# Minibinder variants against a phosphotransferase EIIB domain

This site posed a mixed chemical problem: positively charged arginines and lysines lay beside hydrophobic side chains and a stretch of small or polar residues, where a loop ran into a helix. The target was a phosphotransferase system EIIB component type 2/3 domain-containing protein from Erysipelotrichales.

Target sequence: MKKVIVACGNGVATSQTVAFRINRMLEKENITNVRVEAVNLRSLQRELHGALAYIDITNSHMDYGIPTVNGLAFLSGEHKEEAFQELIKIIKNR

Starting binder sequence: SLEMELKEFMEEAKGLSSHEYKERALEYFKQMVAEAENGSYDEYYDAIEDGNIFFSLLILKSDLSDEEKAKYQARGMALFNYYIAELKARQ

Computed backbone of the complex, before any changes:
Amino acid sequence: MKKVIVACGNGVATSQTVAFRINRMLEKENITNVRVEAVNLRSLQRELHGALAYIDITNSHMDYGIPTVNGLAFLSGEHKEEAFQELIKIIKNR
Amino acid sequence: SLEMELKEFMEEAKGLSSHEYKERALEYFKQMVAEAENGSYDEYYDAIEDGNIFFSLLILKSDLSDEEKAKYQARGMALFNYYIAELKARQ
Repeated sequence: MKKVIVACGNGVATSQTVAFRINRMLEKENITNVRVEAVNLRSLQRELHGALAYIDITNSHMDYGIPTVNGLAFLSGEHKEEAFQELIKIIKNR
Repeated sequence: SLEMELKEFMEEAKGLSSHEYKERALEYFKQMVAEAENGSYDEYYDAIEDGNIFFSLLILKSDLSDEEKAKYQARGMALFNYYIAELKARQ
């Protein structure tokens, strides 16, 4: 099982819902070897260990040394398919 | 756009007490879901997700304490889980 990390501050409700949304999209594509996990920003550095990718919903543009998807599209929904296809490319290029 | 919708809500909520602001945000979540409940399974599902995202961002952008933000975001997640469970029971 490979992990993808999404994080936000002050509770994790936003990142949990984005993770839920992306995991639902992965299920619809029959991708079962990858799981999106929501974490608190305070634990992010630890949780990124061994992660395949990071979904940035904070607009921080921080470089964590792994592939990063601009996750703001998953908040609005309008461009979520484009962001999802970017994630799929990262998954397939392993 | 989500950013514009957030700005519009926050402008309309200007002058509300913290209690009024968070209750209005929770009501808006419920309204977004209610407006979609007669749509397809996926449309309703999307509305539940969109509603909770919007609610959680409104709470995050509020002037509530960190403890109160976490508490009210947990209320939103409880409501989200309730809607998802009801939707899945429909089959």

All structures and binding outcomes here were predicted by computation, not measured. Each trial mutated the incumbent, the best version so far of this 91-residue helical minibinder.

## Trial 1: methionine 77 to arginine

Binder Met77, in helix 4, rested against target Ala13. Its mutation to arginine was predicted to impair binding severely, and the starting design stayed. No reliable complex emerged; burying a charge beside a methyl group may have been too costly.

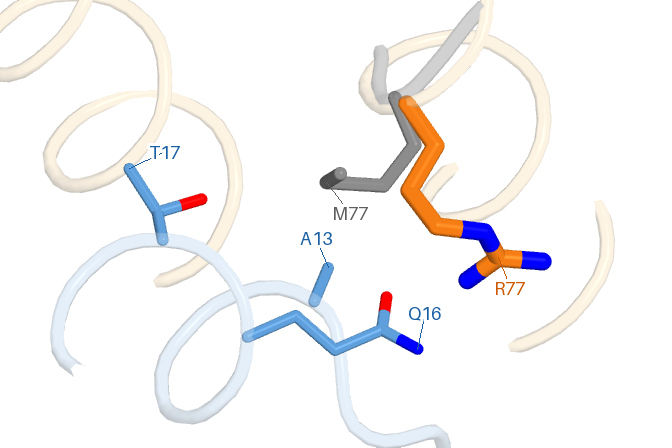
Methionine 77 (gray) to arginine (orange), overlaid on the earlier pose, with target Ala13, Gln16 and Thr17 (blue). Here and below, any dashes link polar atoms that lie close in one sampled model; the text follows the consensus of the predictions, so the two can differ.

## Trial 2: aspartate 46 to glutamate, serine 56 to tryptophan

In helix 3, binder Asp46 formed salt bridges with target Arg24 and Lys80 and a backbone hydrogen bond to Arg21. Binder Ser56 touched target Ala13 and hydrogen-bonded to Thr14. Judged against the incumbent, the pair conferred greatly diminished predicted binding and was dropped. The binder could not be placed with confidence. Tryptophan's bulk was a plausible cause, though neither mutation was tested alone.

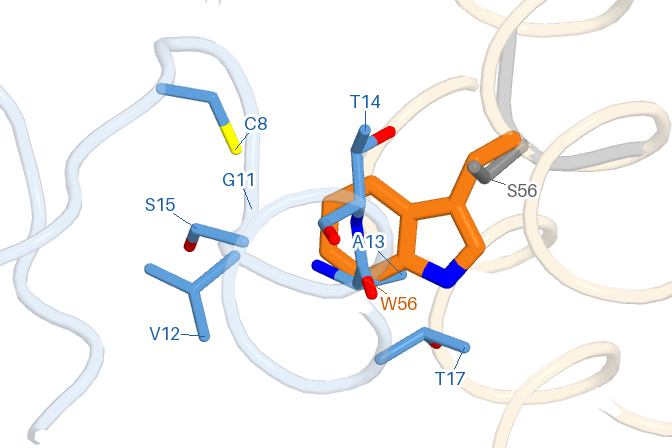
Serine 56 to tryptophan, overlaid on the earlier pose, near target Gly11, Ala13 and Thr14.

## Trial 3: phenylalanine 80 to glycine

Binder Phe80, in helix 4, lay against target Thr17 and Phe20. Modeling suggested that glycine here loosened binding greatly, so phenylalanine stayed. No dependable pose emerged, probably because glycine removed the aromatic packing and weakened the helix.

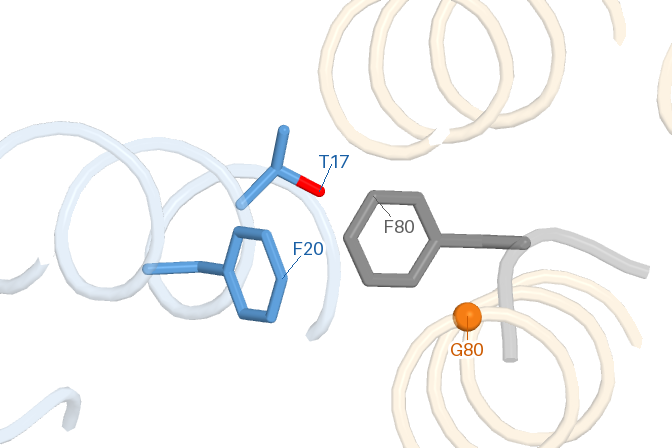
Phenylalanine 80 to glycine, with target Thr17 and Phe20.

## Trial 4: lysine 69 to glutamine, methionine 77 to histidine

In helix 4, binder Lys69 had no steady partner, while Met77 met target Ala13. The expected effect of these mutations on affinity was strongly detrimental, and neither was kept. The pose was uncertain. As with arginine, a polar replacement for Met77 may have been responsible, but glutamine could have contributed.

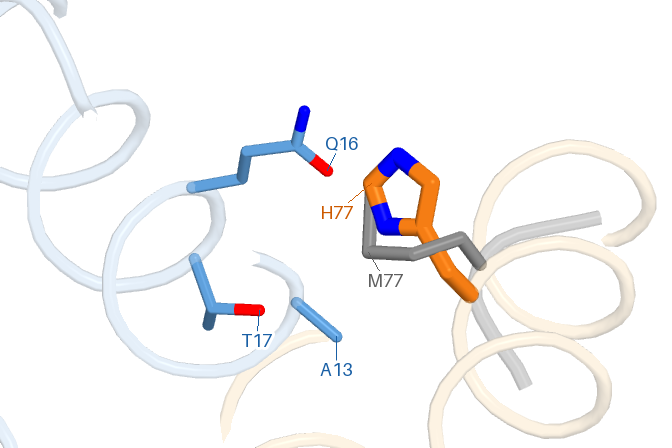
Methionine 77 to histidine, with target Ala13, Gln16 and Thr17.

## Trial 5: asparagine 52 to threonine, alanine 70 to lysine

Binder Asn52, in helix 3, hydrogen-bonded to target Thr17; binder Ala70, in helix 4, made no lasting contact. Upon both mutations, the complex was predicted to form more readily, and this variant became the incumbent.

Binder Thr52 packed against target Thr17, and binder Lys70 reached target loop residues Asn10 and Gly11. Binder Lys69 now met target Asn10, binder Gln73 hydrogen-bonded to the target Gly11 backbone, and binder Met77 reached target Gln16. Binder Leu57 lost its packing against target Thr14. Helix 4 seemed to sit more snugly, though neither mutation could be credited alone.

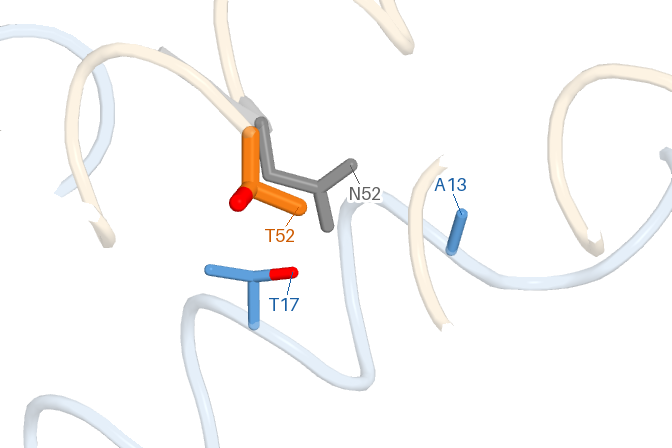
Asparagine 52 to threonine, with target Ala13 and Thr17.

## Trial 6: glutamate 49 to tyrosine, isoleucine 53 to methionine

In helix 3, binder Glu49 lay along target Arg21 and formed salt bridges with it and Arg24. Binder Ile53 touched target Thr17 and Leu75. The predicted effect of the pair on binding was strongly negative, and the incumbent stood. No trustworthy pose remained. Lost charge pairing was a likely reason, although methionine may also have fitted poorly.

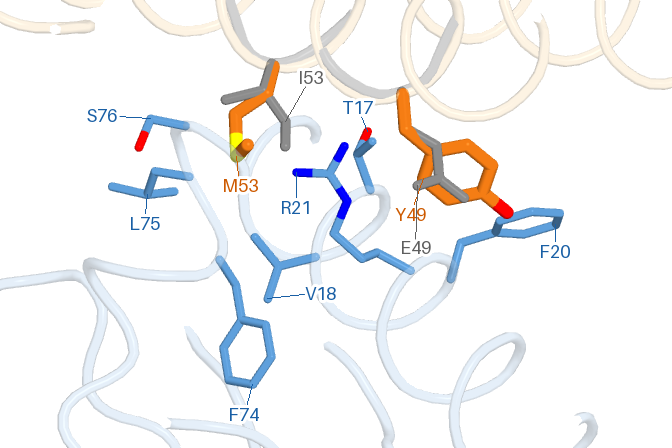
Glutamate 49 to tyrosine and isoleucine 53 to methionine, overlaid on the earlier pose, near target Thr17, Arg21 and Leu75.

## Trial 7: alanine 13 to serine, tyrosine 45 to tryptophan

The binder's own Ala13, in helix 1, had no steady target contact; its Tyr45, in helix 3, leaned on target Phe20 and Arg24. Together, the mutations were predicted to improve binding, and both were carried forward.

Binder Ser13 found no partner, and Trp45 kept only target Arg24. Binder Leu57 regained target Thr14, and binder Asp66 hydrogen-bonded to target Asn10. A small shift in pose may have helped, but the contacts did not show which mutation mattered.

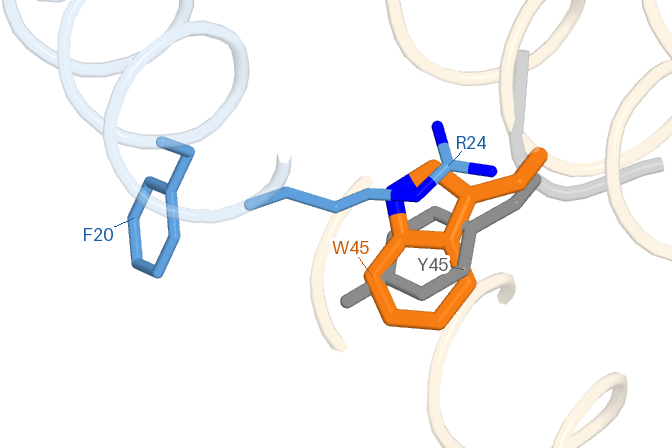
Tyrosine 45 to tryptophan, with target Phe20 and Arg24.

## Trial 8: aspartate 42 to asparagine

Binder Asp42, in helix 3, formed salt bridges with target Arg24 and Lys28. Judged against the incumbent, asparagine conferred diminished predicted binding and was dropped. It managed only a hydrogen bond to target Arg24. Since the side chains are similar in shape, the missing charge was the likely cause.

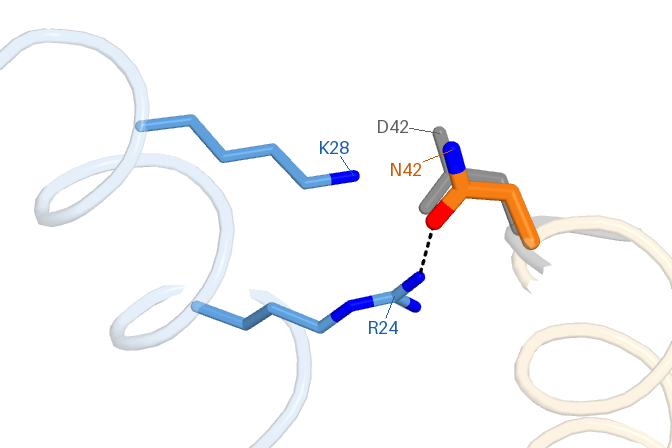
Aspartate 42 to asparagine, with target Arg24 and Lys28.

## Trial 9: glutamate 49 to lysine

Binder Glu49 paired with target Arg21 and Arg24. Modeling suggested that lysine here loosened binding sharply, so glutamate stayed. No convincing complex emerged, consistent with losing the salt bridges and facing arginines with a like charge.

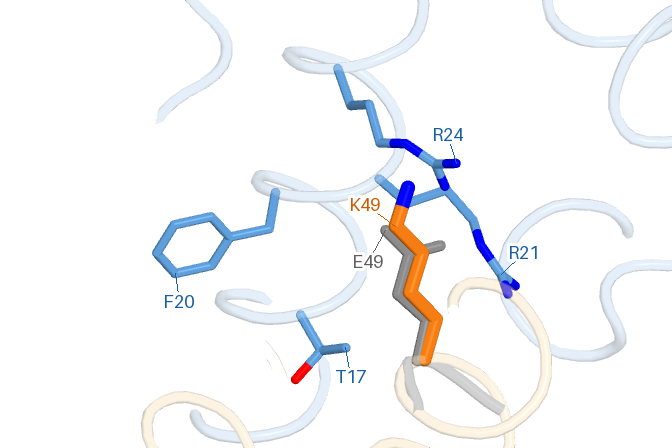
Glutamate 49 to lysine, overlaid on the earlier pose, near target Arg21 and Arg24.

## Trial 10: glutamate 49 to glutamine, lysine 69 to arginine

Binder Glu49 bridged target Arg21 and Arg24, while binder Lys69 touched target Asn10. Upon these mutations, the complex was predicted to form far less readily, and both were discarded. The pose was unreliable. Arginine's share was unknown, but every variant lacking Glu49 had fared very poorly, suggesting a need for its negative charge.

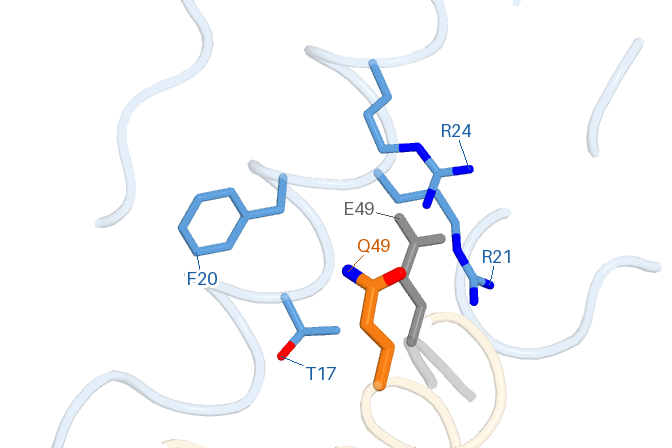
Glutamate 49 to glutamine, near target Arg21 and Arg24.

## Trial 11: leucine 2 to glutamate, aspartate 50 to alanine

Binder Leu2, in helix 1, rested on target Leu75 and Ser76; binder Asp50, in helix 3, formed a salt bridge with target Arg21. The computed effect of the pair on binding was strongly negative, and the incumbent remained. The binder found no dependable placement. Lost hydrophobic packing, lost charge pairing or both could have been responsible.

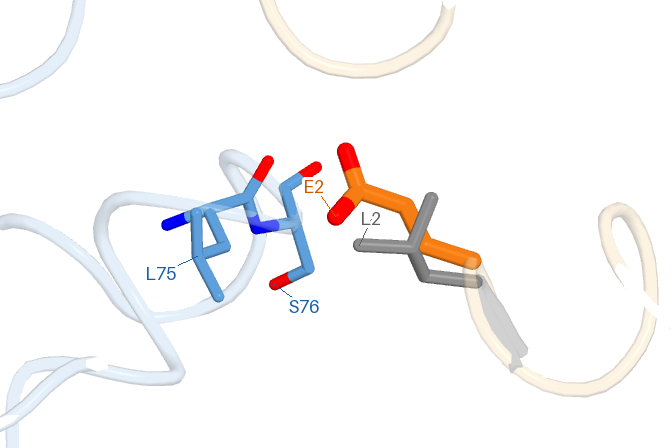
Leucine 2 to glutamate, overlaid on the earlier pose, with target Leu75 and Ser76.

## Trial 12: tryptophan 45 to valine

Binder Trp45 lay against target Arg24. Its mutation to valine was predicted to improve binding, giving a new incumbent.

Valine kept that contact. Binder Glu49 gained packing against target Phe20, and binder Leu60 and Gln73 against target Gly11. Binder Leu57 eased off target Thr14, and binder Asp66 and Lys69 lost target Asn10. Valine may have let the helices settle differently. Size alone was a doubtful explanation, since the tryptophan variant had outranked its tyrosine predecessor.

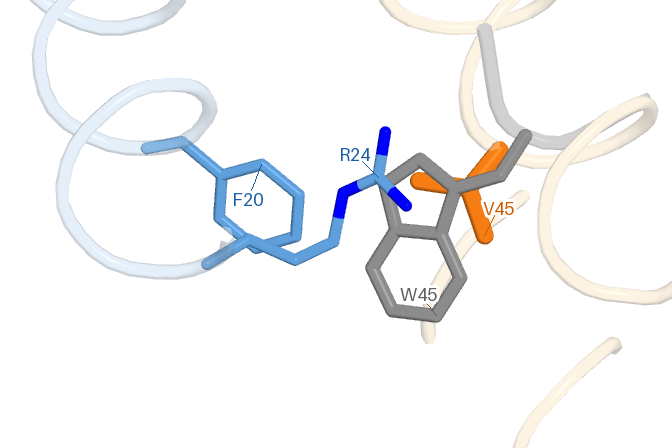
Tryptophan 45 to valine, with target Phe20 and Arg24.

## Trial 13: leucine 2 to tyrosine, serine 56 to asparagine

Binder Leu2 touched target Leu75 and Ser76. Binder Ser56 nestled against target Ala13 and Thr14, with hydrogen bonding to the latter's backbone and side chain. The expected effect of the mutations on affinity was detrimental, and they were not kept.

Binder Tyr2 retained only target Ser76, and binder Asn56 merely grazed target Ala13, Thr14 and Thr17. Binder Glu49 lost target Thr17, and binder Leu60 and Gln73 lost target Gly11. Like tryptophan, asparagine may have been too large at position 56, though tyrosine could have shared the blame.

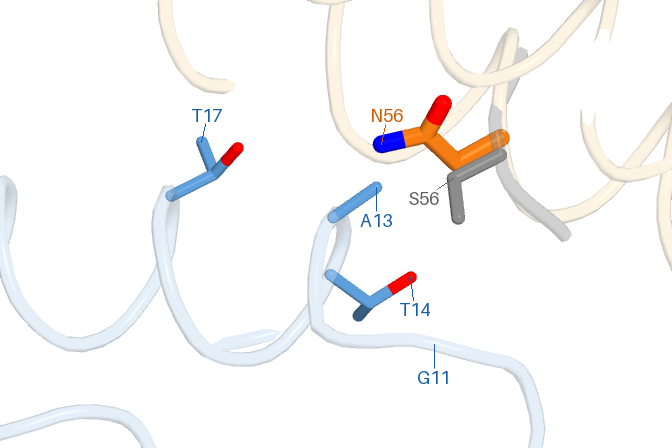
Serine 56 to asparagine, with target Gly11, Ala13, Thr14 and Thr17.

## Trial 14: isoleucine 53 to leucine, methionine 77 to glycine

Binder Ile53 contacted target Thr17 and Leu75, and binder Met77 covered target Ala13 and Gln16. Judged against the incumbent, the pair conferred diminished predicted binding and was dropped.

Leucine kept isoleucine's partners and added target Thr14. Glycine scarcely reached target Ala13, which also lost its packing with binder Ser56. Removing methionine's nonpolar cover seemed the likelier cause.

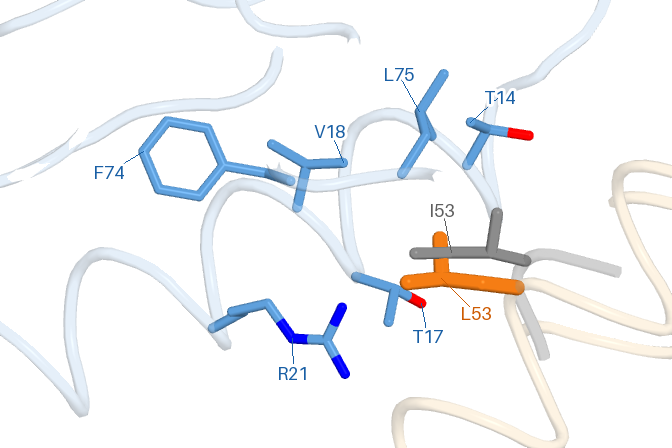
Isoleucine 53 to leucine, near target Thr14, Thr17 and Leu75.

## Trial 15: tyrosine 21 to phenylalanine, isoleucine 53 to leucine

Binder Tyr21, in helix 2, had no steady partner, while Ile53 met target Thr17 and Leu75. The modeled complex suggested that these mutations left binding about the same, so the incumbent stayed.

Binder Phe21 remained unengaged, Leu53 again added target Thr14, and binder Gln73 gained packing against target Ala13. Leucine thus appeared tolerated, which pointed to glycine as the liability in the preceding trial.

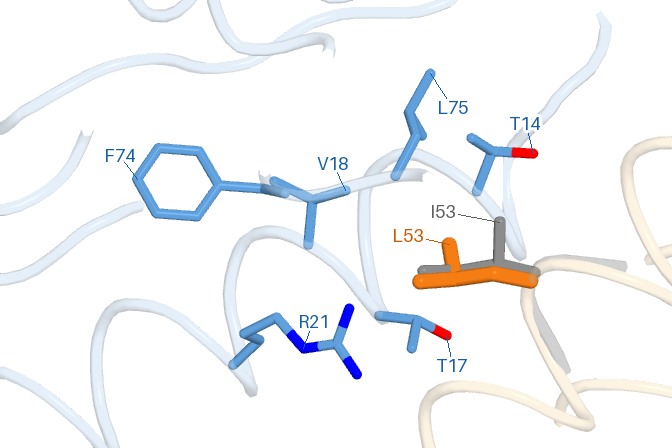
Isoleucine 53 to leucine, near target Thr14, Thr17, Val18 and Leu75.

## Trial 16: leucine 57 to proline

Binder Leu57, in helix 3, only brushed target Thr14. The expected effect of proline on affinity was severely detrimental, and leucine stayed. No reliable pose was found. Proline lacks a backbone amide hydrogen and probably distorted the helix bearing most of the interface.

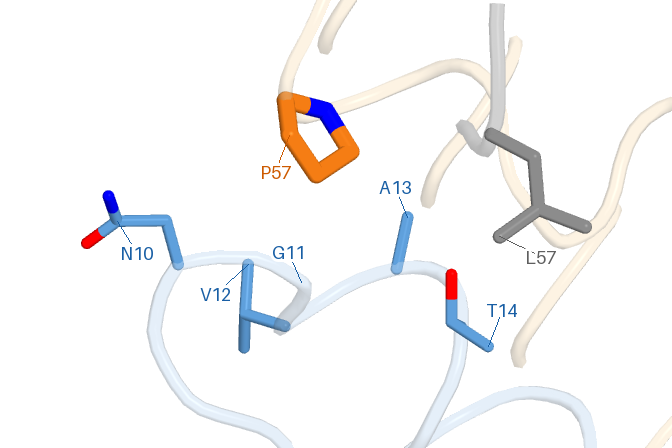
Leucine 57 to proline, overlaid on the earlier pose, near target Asn10, Gly11 and Thr14.

## The resulting design and the target's preferences

The best design came from trial 12. Relative to the start, it carried alanine 13 to serine, tyrosine 45 to valine, asparagine 52 to threonine and alanine 70 to lysine. Its predicted binding was far better, and its interface was modeled with confidence.

Final sequence: SLEMELKEFMEESKGLSSHEYKERALEYFKQMVAEAENGSYDEYVDAIEDGTIFFSLLILKSDLSDEEKKKYQARGMALFNYYIAELKARQ

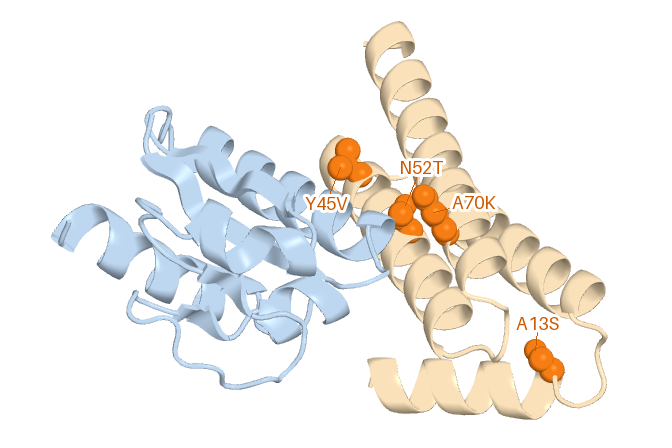
The whole final complex, with the target pale blue, the binder pale orange and side chains differing from the start as orange spheres.

The predictions favored an acidic face on binder helix 3, with Asp42, Asp46, Glu49 and Asp50 opposite target Arg21, Arg24, Lys28 and Lys80. The evidence was clearest at positions 42 and 49, where single mutations were tested.

They also favored nonpolar packing alongside those charges: binder Met77 on target Ala13 and Gln16, binder Phe80 and Ile84 on target Phe20, and binder Leu2 and isoleucine or leucine at 53 on target Leu75. Valine did best at binder position 45, and threonine at 52 suited target Thr17 in a design that also carried Lys70. Toward the target's loop, the preferred design used small, hydrogen-bonding Ser56 against target Thr14, with binder Leu60 and Gln73 covering target Asn10 and Gly11, and the glutamine bonding to the backbone of target Val12 and Ala13.

The predictions argued against neutralizing or reversing the binder's acidic face, placing polar or charged residues at 77, using glycine at 77 or 80, putting proline within helix 3 and, less certainly, enlarging Ser56.